# Fitting a Helical Minibinder to Carbon Monoxide Dehydrogenase

How do you grip a surface where oily side chains sit right beside charged ones? Our site on bacterial carbon monoxide dehydrogenase mixes methionine and isoleucine with arginine, lysine and glutamate, across a helix and neighboring loops. A binder has to cover the nonpolar atoms without stranding a charge away from water.

Here is the target: MKIDGTYAFKAPQDKVWEIFNTVEYLQEALPGCEKLEEVEPGKYDVYLKIGISAVKGKYKGKFEIADPRPPNSYKLIGEGKGLPGFVKGEALIELSTEGEGTLLAYHGDMQVGGLLAGIGQRMIGGISKMMLEQFFKSIEKIVNQKGNIGG

And here is our starting minibinder, 74 residues long: SRLSERVAERVDRLIIESNRAYDEGNWPLYRRSIERLASVVRRYGSHLDGLHYAYARYLIEEYLEDEEARLAAQ

The predicted pose of the binder on its target:
Amino acid sequence: MKIDGTYAFKAPQDKVWEIFNTVEYLQEALPGCEKLEEVEPGKYDVYLKIGISAVKGKYKGKFEIADPRPPNSYKLIGEGKGLPGFVKGEALIELSTEGEGTLLAYHGDMQVGGLLAGIGQRMIGGISKMMLEQFFKSIEKIVNQKGNIGG
Amino acid sequence: SRLSERVAERVDRLIIESNRAYDEGNWPLYRRSIERLASVVRRYGSHLDGLHYAYARYLIEEYLEDEEARLAAQ
């Protein structure tokens, strides 16, 4: 299933890029994140706890940042597993300057299996977009807190 | 707590009902389910886990956006 959208950050592109590529800030921003660990350059192990009933559970996953073109774009490739099922996908992430801020565009595909496949595309897609929005909002908060340190 | 569990259970039922009603094209049930969800979230939202609350909010906002788009197309 396709997952596409945009988010407008009130922060400069280089600062947004820096936060997206800093493991400590990613861990802080990821919704439900219990642990995020960079195991090789650009490759991460991630542990999430999600409280939404149909998808409730602990998930263990991996993701990779591929083809980075700082500060403009990269590709995310990832998968996760929990008792309800699995998720697998990839997304192209693109940043561009918009006034004094940054426009993020994402274009991806996601596959789900097990019990997760049975809850329907609308619910899976809605949960996914909600989690992305929470993540982007948290990134923006972090950027605005950290952006004042380096000037 | 027992209240938080009851709130979570009620919110889950409304989430499932609203998504099912939407998929089946049952617009009256969809609308009623979202309105009830909005009422529960407004009154008891502080008893929900953060992601649970965020998803309930997402559904309510999606409904409101759909309503605005429908009215604008008249």

Every verdict on binding is computed from a predicted structure, and nothing here is measured.

At the start, the binder's third helix lays Leu51, Ala54, Tyr55 and Tyr58 around the target's Met130. The binder's Asn19, Tyr22, Tyr30 and Glu62 gather at the target's Arg122, while its Asp12 rests against the target's Ser53. We compare each variant with the best design so far, which we call the reference.

## The target's loop and Arg122

We begin with D49E, in a binder loop, and H52N, on the third helix. This variant underperforms badly in silico. The binder's Asp49 only grazes the target's Gly51, and its His52 brushes the target's Gly51 and Ile52. With a longer acid and a small amide in their places, the model finds no reliable binding pose. Such light contacts do not explain so large a loss.

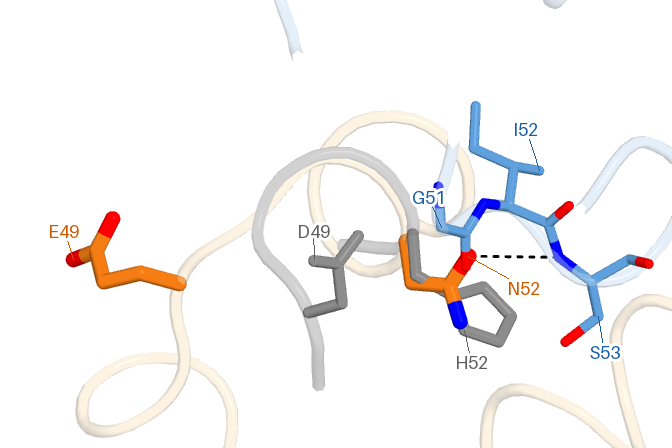
H52N and D49E beside the target's Gly51, Ile52 and Ser53, with old side chains in gray, new ones in orange and target residues in blue. These views use one predicted model apiece and draw its polar contacts as dashes; a bond that most other predictions lack is treated as absent in the text.

Now pair H52N with Y30E, on the second helix. The variant comes out ahead in the prediction and becomes the reference. The binder's Tyr30 hydrogen-bonds to the target's Arg122, whereas Glu30 forms a salt bridge with it. Asn52 only skims the target's loop, and the binder's Tyr55 loses its contact with the target's Met123. Giving the arginine a negative partner plausibly supplies the gain, although the two swaps arrive together.

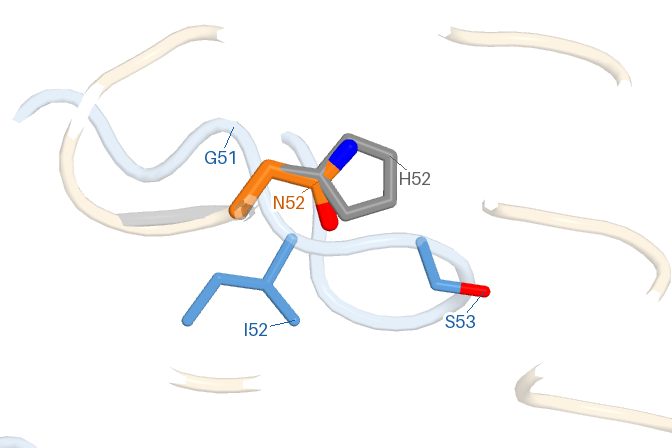
H52N next to the target's Gly51, Ile52 and Ser53.

## The faces of the first and third helices

Next come D23N on the first helix and L51W on the third, which are expected to reduce affinity sharply. The binder's Asp23 hardly reaches the target, but its Leu51 nestles against the target's Pro31, Ile52 and Met130. The variant cannot be placed with confidence. Tryptophan may be too bulky for that spot, though the lost charge at position 23 could also matter.

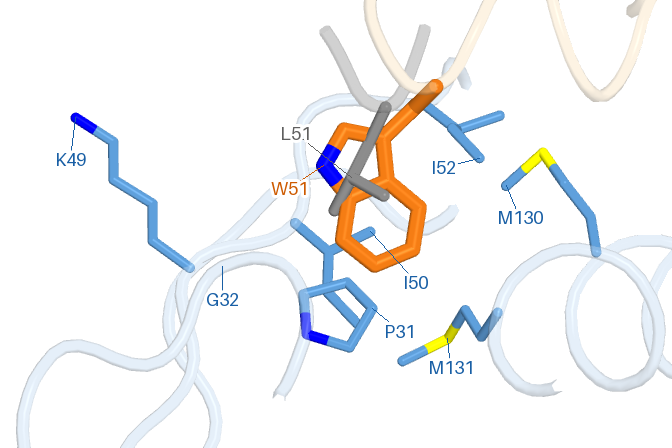
L51W among target residues including Pro31, Ile52 and Met130.

On the first helix, S18T and N19D leave the design far behind in the prediction. The binder's Ser18 lies at the fringe of the target's Arg122, while Asn19 hydrogen-bonds to that arginine and leans on the target's Met123. An aspartate might seem a natural partner for arginine, yet no dependable pose emerges. Perhaps a charge sits poorly against methionine, or the branched threonine disturbs the helix.

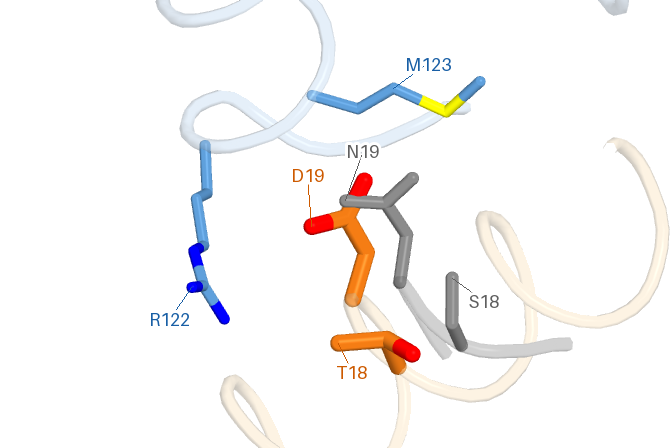
N19D and S18T with the target's Arg122 and Met123.

A turn further along, we have Y22W with D23A. In silico, this pair underperforms by a wide margin. In the reference, Tyr22 lies against the target's Arg122, and Asp23 just brushes the target's Ile119 and Arg122. Aromatic rings often pair well with arginine, but the variant's placement is too uncertain to tell whether the larger ring or the missing acid is responsible.

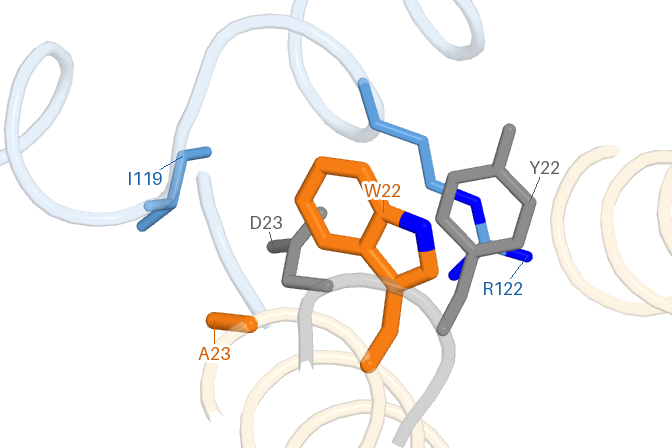
Y22W and D23A near the target's Ile119 and Arg122.

Take I15L, L51H, A54I and Y58I together, and predicted affinity falls steeply. All four original residues take part in packing: the binder's Ile15 meets the target's Met123, while its Leu51, Ala54 and Tyr58 surround the target's Met130. The replacements are mostly hydrophobic, yet they yield no convincing complex. That suggests shape matters here as well as oiliness.

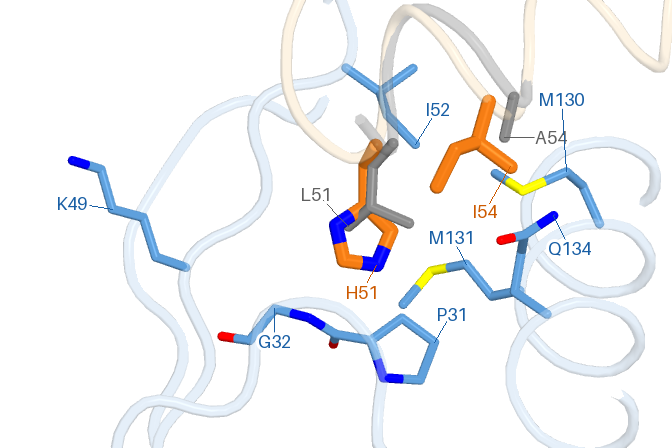
L51H and A54I, laid onto the earlier design's pose, with target residues including Pro31, Met130 and Gln134.

The variant with D12T, S18A, N19H and L51D comes out far behind in the prediction. The reference's Asp12 makes a backbone hydrogen bond with the target's Ser53 and a salt bridge with its Lys56. Threonine cannot keep that bridge, two swaps alter the face toward the target's Arg122, and Asp51 brings a charge to a nonpolar patch. Any of these could be why the model cannot settle on a pose.

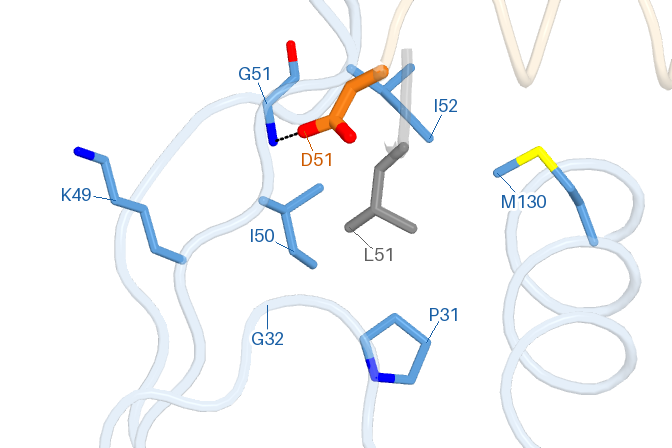
L51D with target residues including Pro31, Ile52 and Met130.

Now combine N19S and Y55V with E30Y and N52H, which restore two starting residues. A large drop in affinity is expected. The reference's Tyr55 spans the target's Ile52, Gly126, Ile127 and Met130, linking loop to helix, and valine probably cannot cover that ground. But the variant also shortens Asn19 and gives up the Glu30 salt bridge, so we cannot single out a cause. It has no trustworthy pose to inspect.

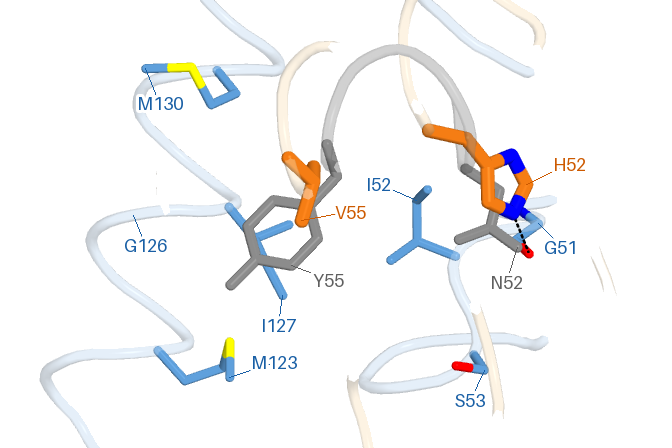
Y55V and N52H with target residues including Ile52, Gly126, Ile127 and Met130.

## The rim of the interface

With D23H and N52D, the design underperforms heavily in silico. Both original residues make only glancing contact, Asp23 near the target's Arg122 and Asn52 along the target's Gly51, Ile52 and Ser53. The swaps effectively move a negative charge from one edge to another, and the binder no longer docks reliably. The old contacts offer little explanation.

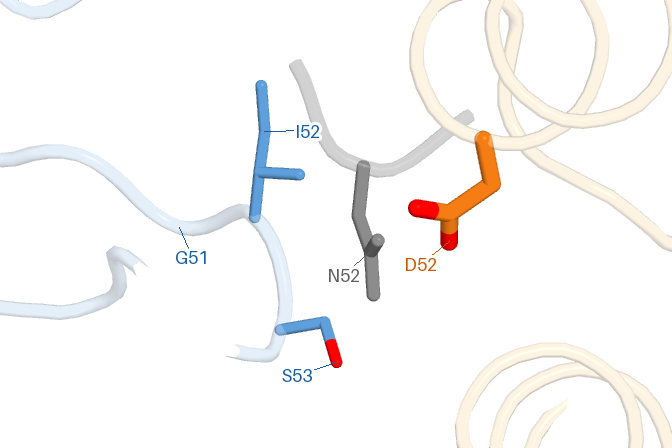
N52D alongside the target's Gly51, Ile52 and Ser53.

What about S18W with N52Y? This pair is expected to reduce affinity greatly. Two small polar residues, one near the target's Arg122 and one beside its loop, become large aromatics, and no clear pose results. A lightly touching side chain may still have little room to grow.

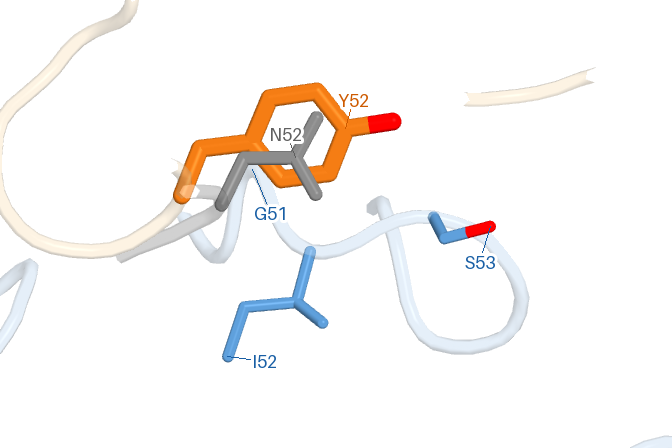
N52Y alongside the target's Gly51, Ile52 and Ser53.

## The patch around the target's Met130

Next we have D12Y, E30D, L51H and Y58N, and the prediction puts them far behind the reference. The binder loses the acid that pairs with the target's Lys56 and shortens the one that reaches its Arg122. Polar side chains also replace Leu51 and Tyr58, whose ring covers the target's Gly126, Lys129 and Met130. Both charge pairing and packing probably suffer, though the modelled complex is too uncertain to show it.

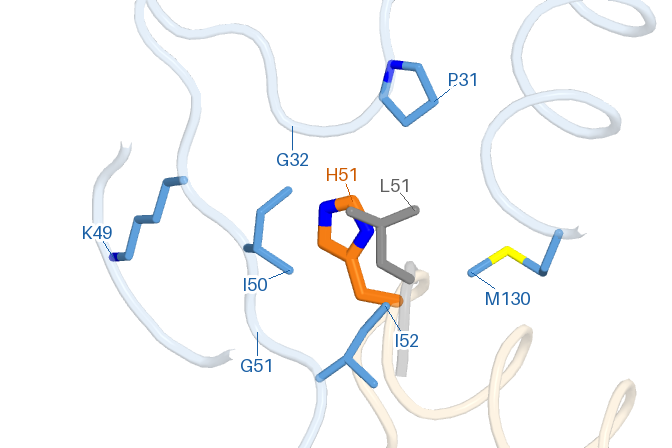
L51H, laid onto the earlier design's pose, with target residues including Pro31, Ile52 and Met130.

The combination of I15A, N19Q, L51F and A54G strongly underperforms in silico. The first two swaps change the residues lying on the target's Met123. Phenylalanine puts a rigid ring where leucine fits, and glycine removes the methyl group facing the target's Met130 and Gln134, possibly loosening the helix too. No secure pose remains. Every replacement of the binder's Leu51 has fared poorly, but always in company with other swaps.

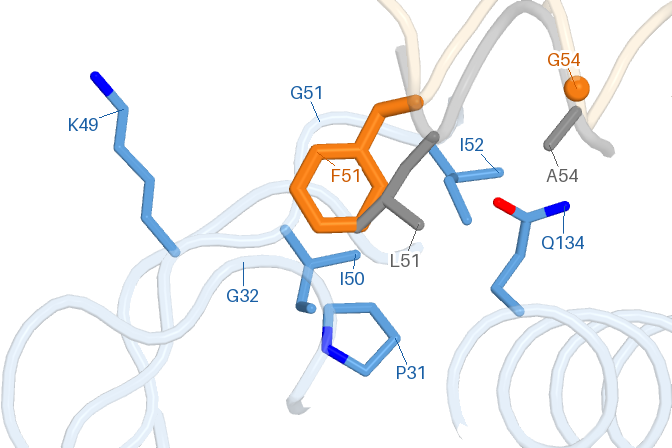
L51F and A54G, laid onto the earlier design's pose, with target residues including Pro31, Ile52 and Gln134.

## The far end of the third helix and the outer surface

Further along the third helix, E61R and Y63F are expected to enhance affinity, and both join the reference. Neither original residue has a lasting contact with the target. The new Arg61 forms a salt bridge with the target's Glu133, while Phe63 stays out of the interface. Turning an acid into a base near a target acid is the likelier source of the gain, though neither swap is tested alone.

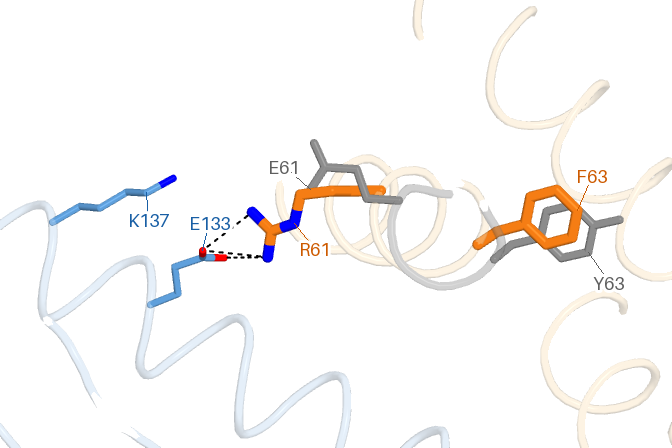
E61R and Y63F with the target's Glu133 and Lys137.

Spread across all three helices are E9R, I34A, S39A and E65R. This variant outperforms the reference in silico and takes its place. None of these positions holds a steady contact with the target before or after, and the binder's Asn19 even loses its hydrogen bond to the target's Arg122. So the contacts do not explain the gain. A more positive net charge or better helix stability might contribute.

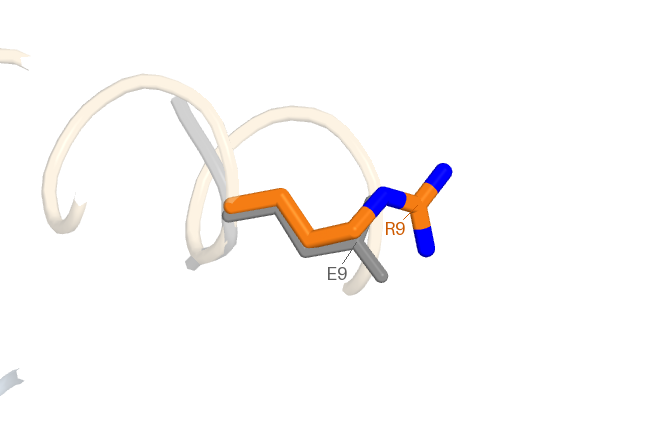
E9R on the binder, with no target residue close enough to be drawn.

## The binder's loop and its flanking helices

Consider D49R with A54V. The pair lands far behind in the prediction. Val54 keeps alanine's contacts with the target's Met130 and Gln134, while Arg49 has no steady partner. Elsewhere, the binder's Asp12 loses its bonds to the target's Ser53 and Lys56, and its Ile15 leaves the target's Met123. The binder's Asn52 gains a hydrogen bond to the backbone of the target's Ser53, but its Arg61 now lies near the like charge of the target's Lys137. Such scattered changes suggest that the whole binder shifts.

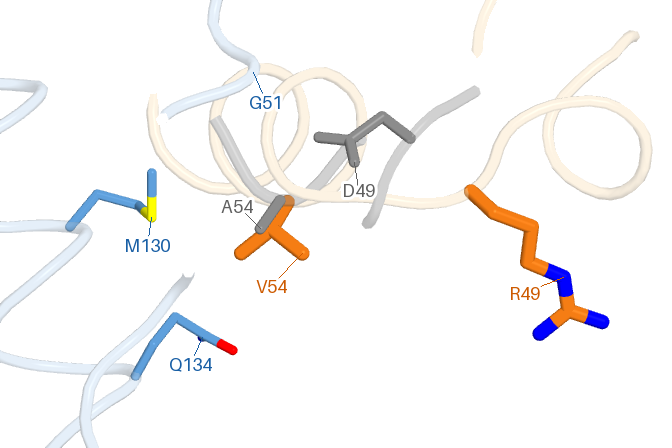
A54V and D49R with the target's Gly51, Met130 and Gln134.

Pairing E17R with E30Y is expected to reduce affinity. Position 17, on the first helix, has no regular contact with the target in either form. Tyr30 trades the salt bridge with the target's Arg122 for a hydrogen bond, and the binder's Asp12 loses its backbone hydrogen bond with the target's Ser53. This fits the idea that the arginine prefers glutamate at position 30.

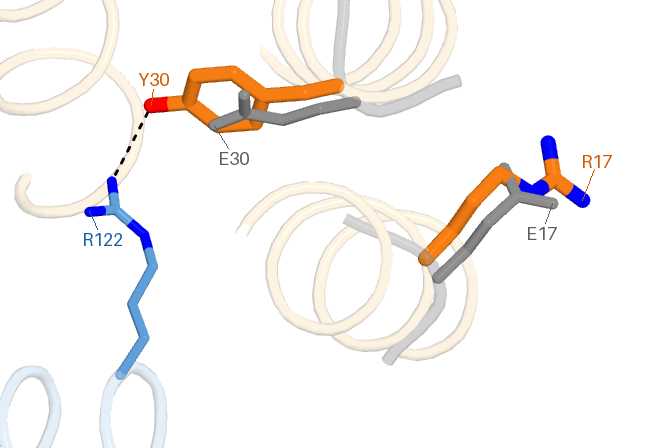
E30Y and E17R with the target's Arg122.

Put E30Y with D49E, and the variant underperforms severely in silico. Again the bridge to the target's Arg122 becomes a hydrogen bond, and Glu49 loses aspartate's faint touch on the target's Gly51. The binder's Tyr55 regains the target's Met123, but its Asp12 loses the bonds to both Ser53 and Lys56 on the target. Every variant that replaces the binder's Asp49 suffers a large predicted loss, so this residue may help shape its loop, although no variant isolates it.

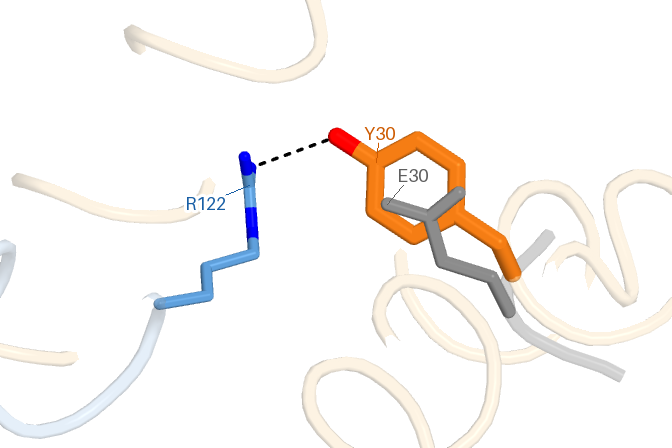
E30Y beside the target's Arg122.

## The whole interface

The best design overall is the one that adds E9R, I34A, S39A and E65R to the earlier Y30E, H52N, E61R and Y63F. It comes out far ahead of the start in the prediction, with a confidently modelled interface.

Its sequence is: SRLSERVARRVDRLIIESNRAYDEGNWPLERRSAERLAAVVRRYGSHLDGLNYAYARYLIREFLRDEEARLAAQ

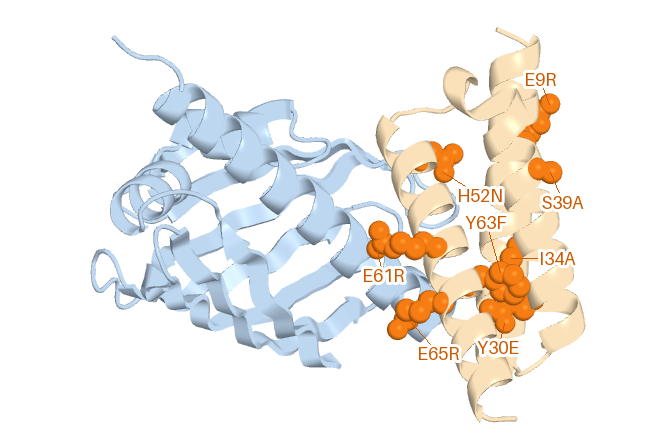
The whole final complex, with the target in pale blue, the binder in pale orange and side chains that differ from the start as orange spheres.

So what does this target want? At the center, the predictions favor closely fitted packing. The binder's Leu51 sits against the target's Pro31, Ile50 and Ile52, while a small Ala54 and the broad rings of Tyr55 and Tyr58 enclose the target's Met130. From the first helix, Ile15 and a neutral Asn19 cover the target's Met123, and Tyr22 lies against its Arg122.

Around that center, they favor complementary charges: the binder's Asp12 for the target's Lys56, its Glu30 for the target's Arg122, and its Arg61 for the target's Glu133.

Because the swaps always come in groups, the warnings about individual positions are inferences. Still, the predictions favor keeping aspartate at binder positions 23 and 49, and avoiding large aromatics at 18 and 52, bulky or polar replacements for Leu51, and smaller side chains in place of the two central tyrosines.